# Minibinder variants against a DUF2493 domain-containing protein

A phenylalanine on a helix is the most distinctive residue of this site on the target, a DUF2493 domain-containing protein. Several side chains of the starting 64-residue minibinder gather around it, and nearby the binder's third strand pairs with a target strand. All structures and binding outcomes here are computed, and none has been measured.

Target sequence: MRILICAGRHYADTKKSRQVLDAYHRLRPVQVLIHGGNQFLGSDIEEWAREIGIDVVRYPPNWQRHGKQAERQRNHFMLTDSHPDVVIALPGGDDTSELVCQARASGISVLTVEN

Starting binder, the first running best: MRLARYEARAGRFILYYSDGDPDDPDDGFWVFAERASDEPARYRLADGSEILIDPRRQRVEVVR

Here is the predicted structure of the unmutated complex.
């Protein structure tokens, strides 16, 4: 599986994130972790990927080019370039809603995780 | 978006995609990849082209 992980901008629950990732990997073996570089979560999920021996791909926003639209533009590029099999949306509310909407519109399965 | 620049070092890959000026590092998207395996891999880009990432040779190349 190629999985794309997203979470709210300030989501920092690394224990929950690892629990979700471990459970999904057990059900559907993961080969590639894709993410947008969340400030609090990003390094821990990359470490998780290294521990289980899977590839990592990170898609940062281009704030300089796109300003206020940087995350929206990154999400569109990330979804089209990374070819995820599923999007796993950790809690984020409005922060993740645009990415989730784009993924569903493109026919990509979305798995939403509640607190 | 098209792959404009790439760099490989020690199993890590930096890709730069642009649909404007490929020499302007702020005109596109940077992608950071890390391979867990030393085996070569192919990836299909949004424009339908493929890239080959080869960690052992520290190379990324476009495959048509």
């Amino acid at each position: 599986m190629r999985i794309l992980i997203c979470a709210g901008r300030h989501y920092a629950d690394t224990k929950k994130s690892r629990q979700v990732l471990d459970a999904y990997h057990r059900l559907r073996p993961v080969q590639v972790l894709i993410h947008g570089g969340n400030q609090f979560l990003g390094s821990d999920i990359e470490e998780w990927a290294r521990e289980i021996g899977i590839d990592v791909v990170r898609y940062p926003p281009n704030w300089q080019r796109h300003g206020k639209q940087a995350e929206r533009q990154r999400n569109h590029f990330m979804l089209t370039d990374s070819h995820p099999d599923v999007v796993i949306a950790l809690p984020g509310g409005d922060d993740t809603s645009e990415l989730v909407c784009q993924a569903r519109a493109s026919g990509i399965s979305v798995l939403t995780v509640e607190n | 978006m098209r792959l404009a620049r790439y760099e490989a070092r020690a199993g890590r890959f930096i890709l730069y995609y642009s649909d404007g000026d490929p020499d302007d590092p702020d005109d596109g998207f940077w992608v950071f990849a890390e391979r867990a395996s030393d085996e070569p891999a192919r990836y299909r880009l949004a424009d339908g082209s493929e890239i080959l990432i080869d960690p052992r040779r520290q190379r990324v190349e476009v495959v048509r």

Round 1. With V to Y at position 31 and E to Y at position 34, predicted binding is reduced. Both positions lie on the third strand, where V31 rests against target Y59 and F77, and E34 forms a salt bridge with target R50 and a backbone hydrogen bond with target V56. The variant has no reliably modelled pose. Tyrosine may be too bulky at either place, but the two changes cannot be judged separately, and neither is kept.

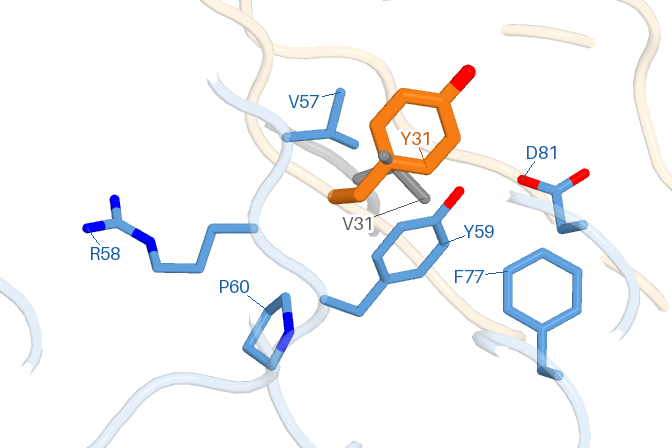
V to Y at position 31, with the old side chain in gray, the new one in orange, and target residues including Y59 and F77 in blue. Only one of the repeated predictions is pictured each time, with dashes for its possible hydrogen bonds; the text goes by what most predictions agree on, which may be fewer bonds.

Round 2. Changing A to K at position 36 leaves predicted binding about the same. In the loop after the third strand, alanine sits against target G53 and I54, and its backbone hydrogen bonds to target D55. Lysine preserves all this and also reaches target R50, though contact between two positive side chains may offer little. A36 stays.

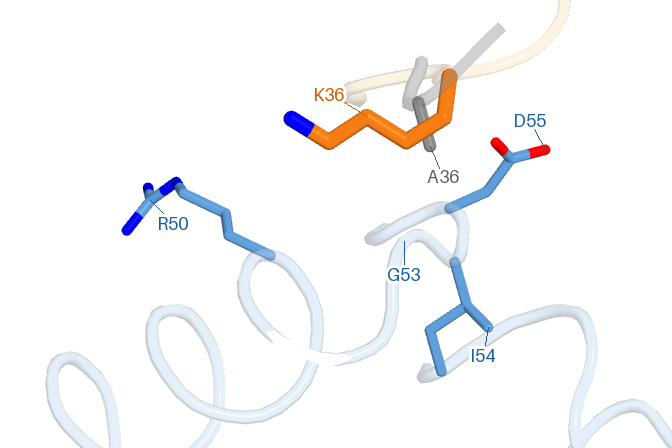
A to K at position 36, beside target R50, G53, I54 and D55.

Round 3. After E to D at position 34, computed binding holds roughly level. The shorter acid keeps the backbone bond to target V56 and remains near the negative target E46, but loses its packing and salt bridge with target R50. This suggests that the salt bridge contributes little on balance. The running best retains E34.

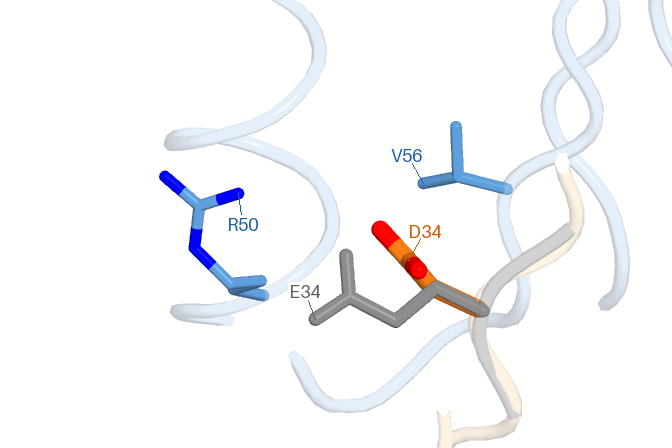
E to D at position 34, with target R50 and V56.

Round 4. The change is Y to D at position 43, and computed binding goes down. From the fourth strand, tyrosine hydrogen bonds to target D55, whereas the aspartate variant cannot be placed with confidence. A likely reason is that a long hydrogen bond donor gives way to a short acid, which would repel that target aspartate. The change is dropped.

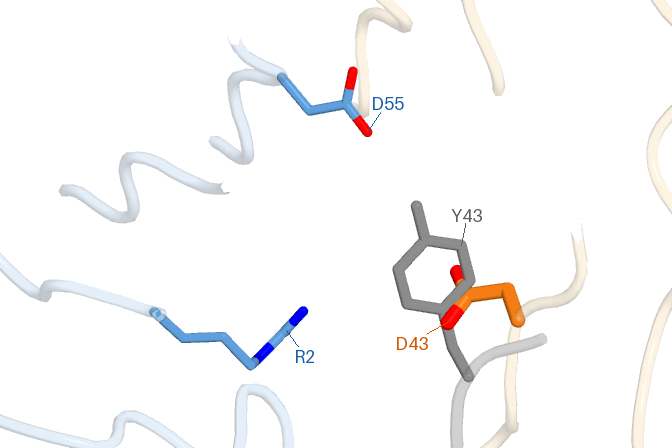
Y to D at position 43, with target R2 and D55.

Round 5. Combining V to M at position 31 with E to V at position 34 gives what is expected to be a weaker binder. No dependable pose shows what becomes of the old contacts with target Y59, F77 and R50. Methionine is longer and more flexible than the valine it replaces, and the second change removes a charge, so either could contribute. Neither is carried forward.

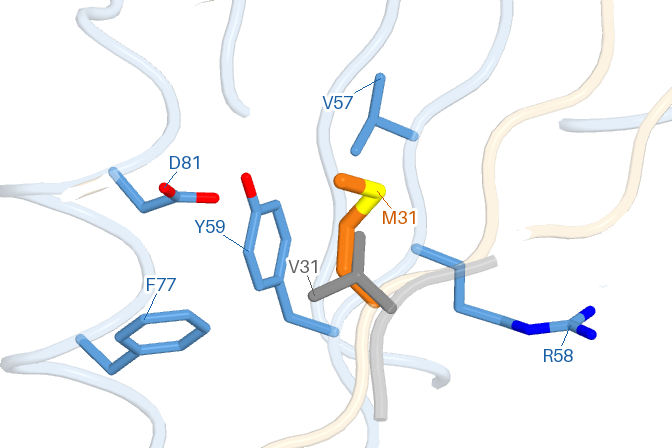
V to M at position 31, near target V57, Y59 and F77.

Round 6. V to W at position 31, together with L to T at position 45, reduces predicted binding. L45, on the fourth strand, only grazes target D81, while V31 lies directly against target Y59 and F77. Tryptophan could crowd those rings, but the new pose is uncertain and the threonine may also matter. The running best stands.

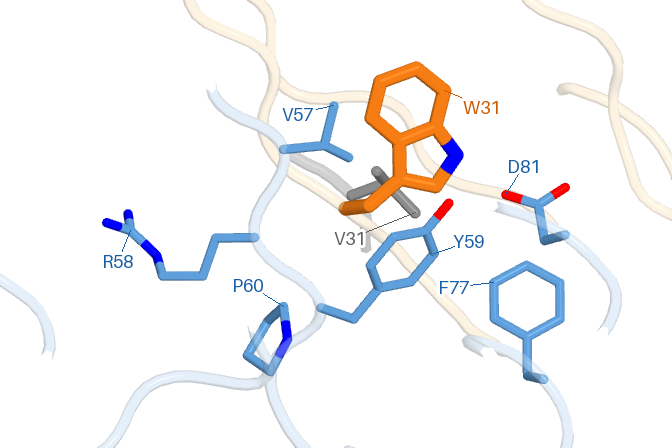
V to W at position 31, near target Y59, F77 and D81.

Round 7. With A to I at position 36, computed binding goes down sharply. Alanine's fit against target G53 and I54 gives way to a complex that cannot be modelled reliably. Since lysine is tolerated here, size alone is an unlikely cause, and isoleucine's branching next to the backbone may be what suits this loop poorly. Alanine is retained.

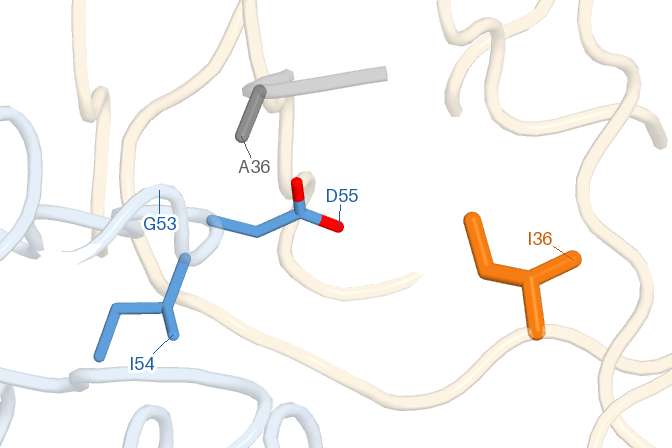
A to I at position 36, overlaid on the earlier design's pose beside target G53, I54 and D55.

Round 8. Predicted binding is reduced by E to P at position 34, and the variant's placement is uncertain. Glutamate and aspartate both pair through their backbones with target V56. Proline lacks an amide hydrogen and tends to distort strands, so it probably disturbs that pairing. The starting design remains the running best.

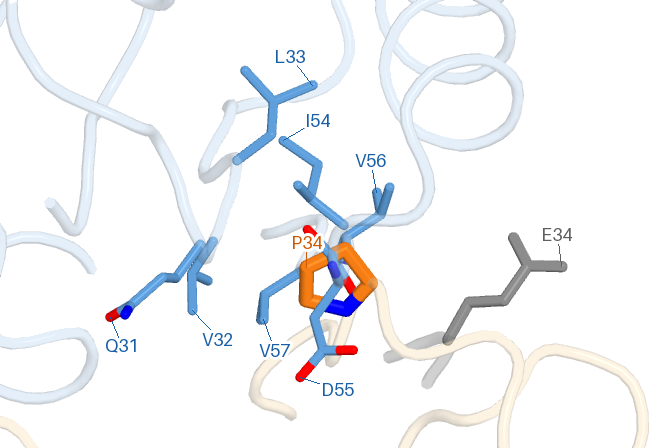
E to P at position 34, overlaid on the earlier design's pose near target D55, V56 and V57.

Round 9. With G to A at position 28, predicted binding is improved. This residue begins the third strand and keeps its backbone hydrogen bond to target N62. Contacts shift in the preceding binder loop: D24 takes over from D27 in a salt bridge with target R65, and D27 replaces D26 in bonding to target N62. Alanine may help by restricting a flexible backbone, and it joins the running best.

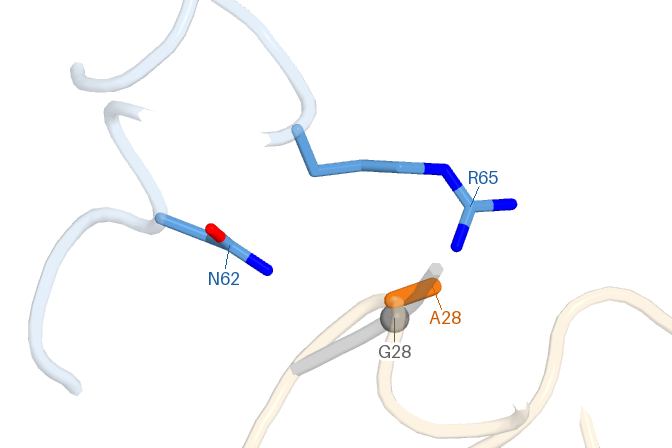
G to A at position 28, with target N62 and R65.

Round 10. The change is A to V at position 33, and computed binding goes up. Alanine only brushes target V56 and V57, whereas valine packs against the latter, and binder A46 also comes to rest on target D81. Valine favors strand geometry and adds nonpolar surface, which plausibly firms up the paired strands. V33 is carried forward alongside A28.

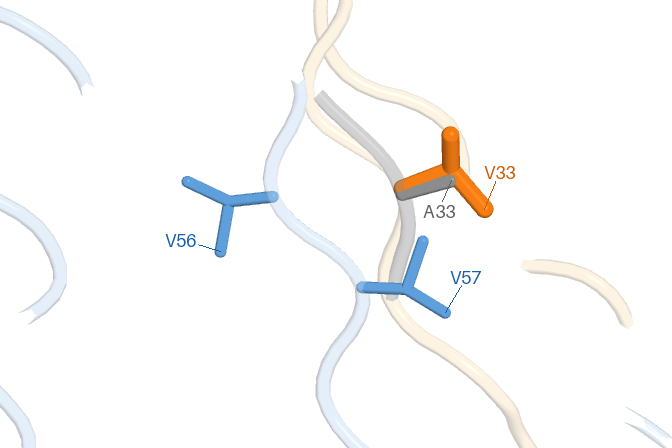
A to V at position 33, with target V56 and V57.

Round 11. L to F at position 45 leaves predicted binding essentially unchanged. Leucine makes only glancing contact with target D81 and H83. The new ring lies against target D81, but binder A46 loses its packing there, so one contact may simply replace another. L45 stays.

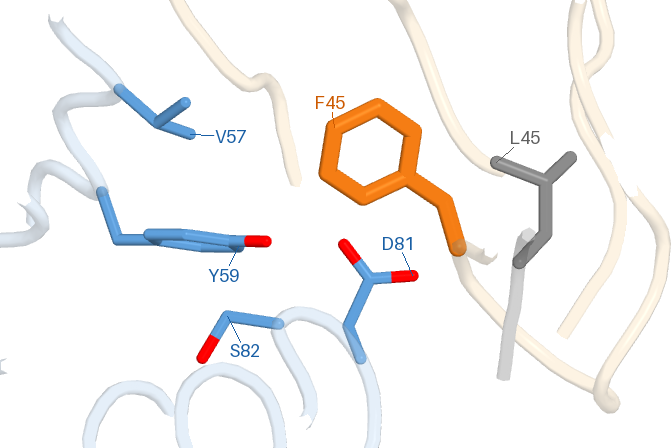
L to F at position 45, with target V57, Y59, D81 and S82.

Round 12. With Y to D at position 17, the design is expected to be a far weaker binder. Tyrosine reaches from the second strand to target F77, and no trustworthy pose emerges for its replacement. Aspartate removes an aromatic partner and would put a charge near both that nonpolar ring and the acidic target D81, which probably explains the drop. The change is discarded.

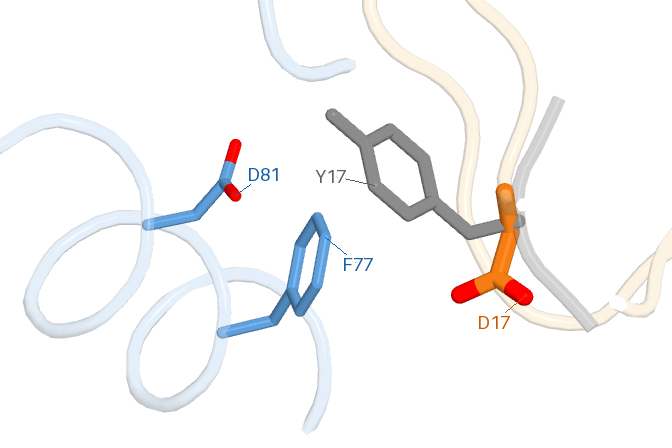
Y to D at position 17, with target F77 and D81.

Round 13. D to P at position 27, together with R to V at position 44, greatly improves predicted binding. Both positions keep their contacts: 27 bonds through its backbone to target N62, and 44 lies against target H83 and makes a backbone bond to it. Elsewhere, binder Y17 gains packing and a hydrogen bond with target D81, and binder A28 now touches target R65. Proline may stiffen the loop and valine may steady the fourth strand, but neither can be credited alone. Both enter the running best.

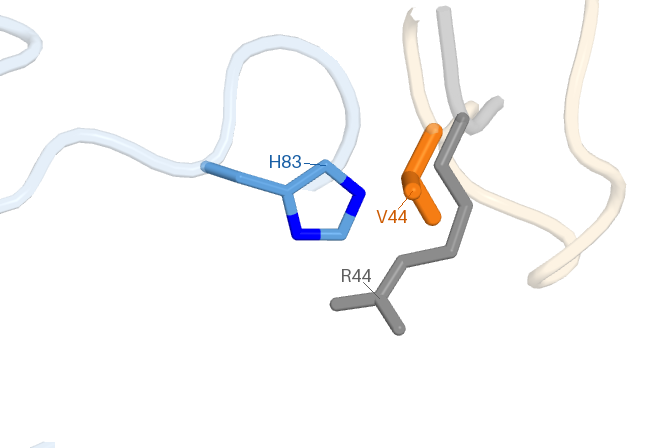
R to V at position 44, with target H83.

Round 14. After R to K at position 35, computed binding goes down steeply. In this loop, lysine keeps arginine's packing and salt bridge with target D55, so the local contacts do not explain the result. Farther away, binder Y17 loses its packing with target D81, binder Y43 its packing with target V57, and binder L45 its backbone bond to target H83. Arginine's broad charged tip may help set how the binder sits, and R35 is retained.

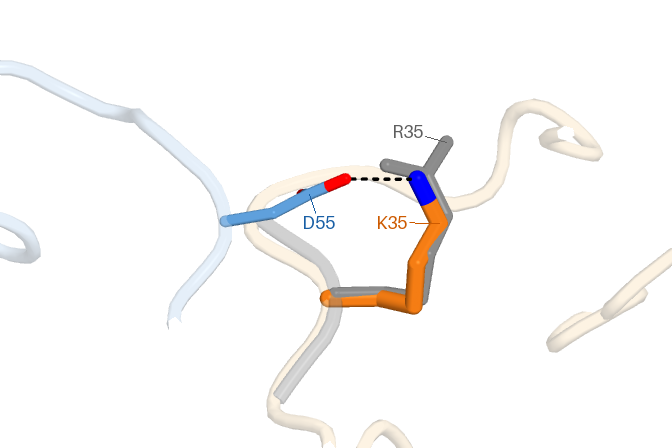
R to K at position 35, with target D55.

Round 15. Changing A to Y at position 46 makes little difference to computed binding. This loop alanine already touches target T80 and D81, with a backbone bond to the latter. Tyrosine keeps these and extends to target F77, perhaps adding little because other binder residues already cover that ring. A46 stays.

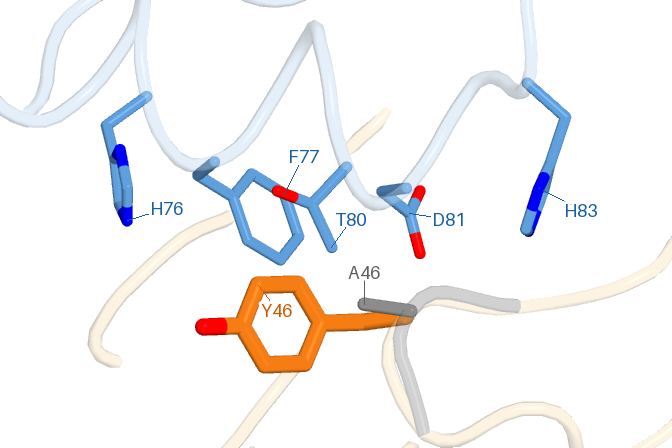
A to Y at position 46, near target F77, T80 and D81.

Round 16. With F to S at position 29 and E to P at position 34, predicted binding is greatly reduced. On the third strand, F29 nestles among target H66, Q73, R74 and F77, a space that a small polar serine is unlikely to fill. The variant has no reliable pose, however, and the proline is unfavorable by itself in round 8, so serine's share of the loss is unknown. Neither change is kept.

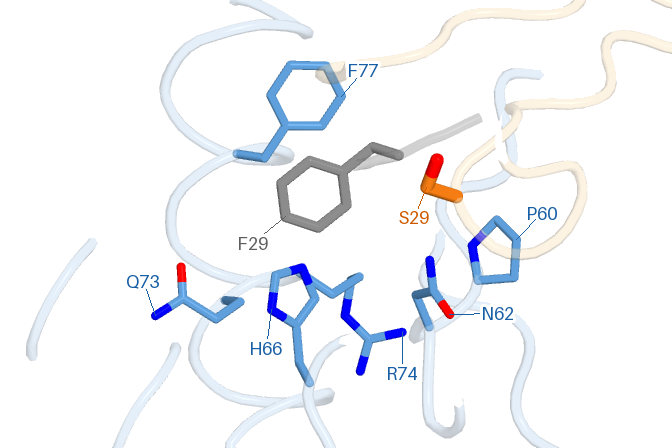
F to S at position 29, near target H66, Q73, R74 and F77.

Round 17. Pairing Y to F at position 17 with V to L at position 31 leaves predicted binding about level. F17 still meets target F77 but loses the hydrogen bond and packing with target D81, while L31 keeps target Y59 and loses target F77. Binder A28 and F29 also lose touch with target R65 and R74, respectively. Preserving an aromatic and an aliphatic side chain appears sufficient in this combination, but the pair is not adopted.

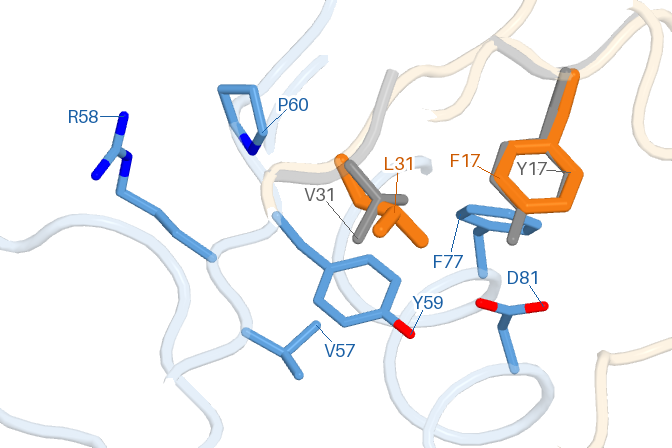
Y to F at position 17 and V to L at position 31, near target Y59, F77 and D81.

The best design overall comes from round 13 and is expected to be a far stronger binder than the start. It carries D to P at position 27, G to A at position 28, A to V at position 33 and R to V at position 44, and its interface is modelled with confidence.

Final binder: MRLARYEARAGRFILYYSDGDPDDPDPAFWVFVERASDEPARYVLADGSEILIDPRRQRVEVVR

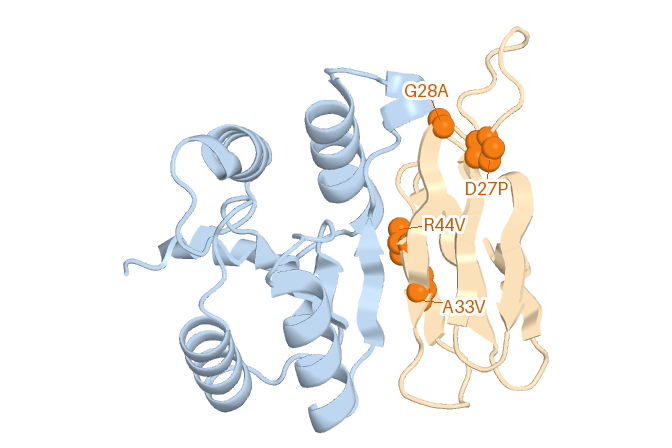
The whole final complex, with the target in pale blue, the binder in pale orange and the side chains that differ from the start as orange spheres.

Against this target, the predictions favor a binder strand whose backbone at positions 32 and 34 pairs with target R58 and V56, with valine at 33 against target V57. Around target F77 and Y59, they favor aromatic side chains at binder positions 17 and 29 and a modest aliphatic one at 31, although the evidence for 29 and 31 comes only from paired changes. Near target D55, the preferred binder residues are arginine at 35, tyrosine at 43, and alanine or lysine at 36. Alanine at 28 suits the contact with target N62 and R65, and proline at 27 and valine at 44 are favored together.

The predictions argue against aspartate at binder positions 17 or 43, proline at 34, lysine at 35, isoleucine at 36 and, less certainly, large aromatic rings at 31. Adding a ring at 45 or 46 brings no clear predicted gain.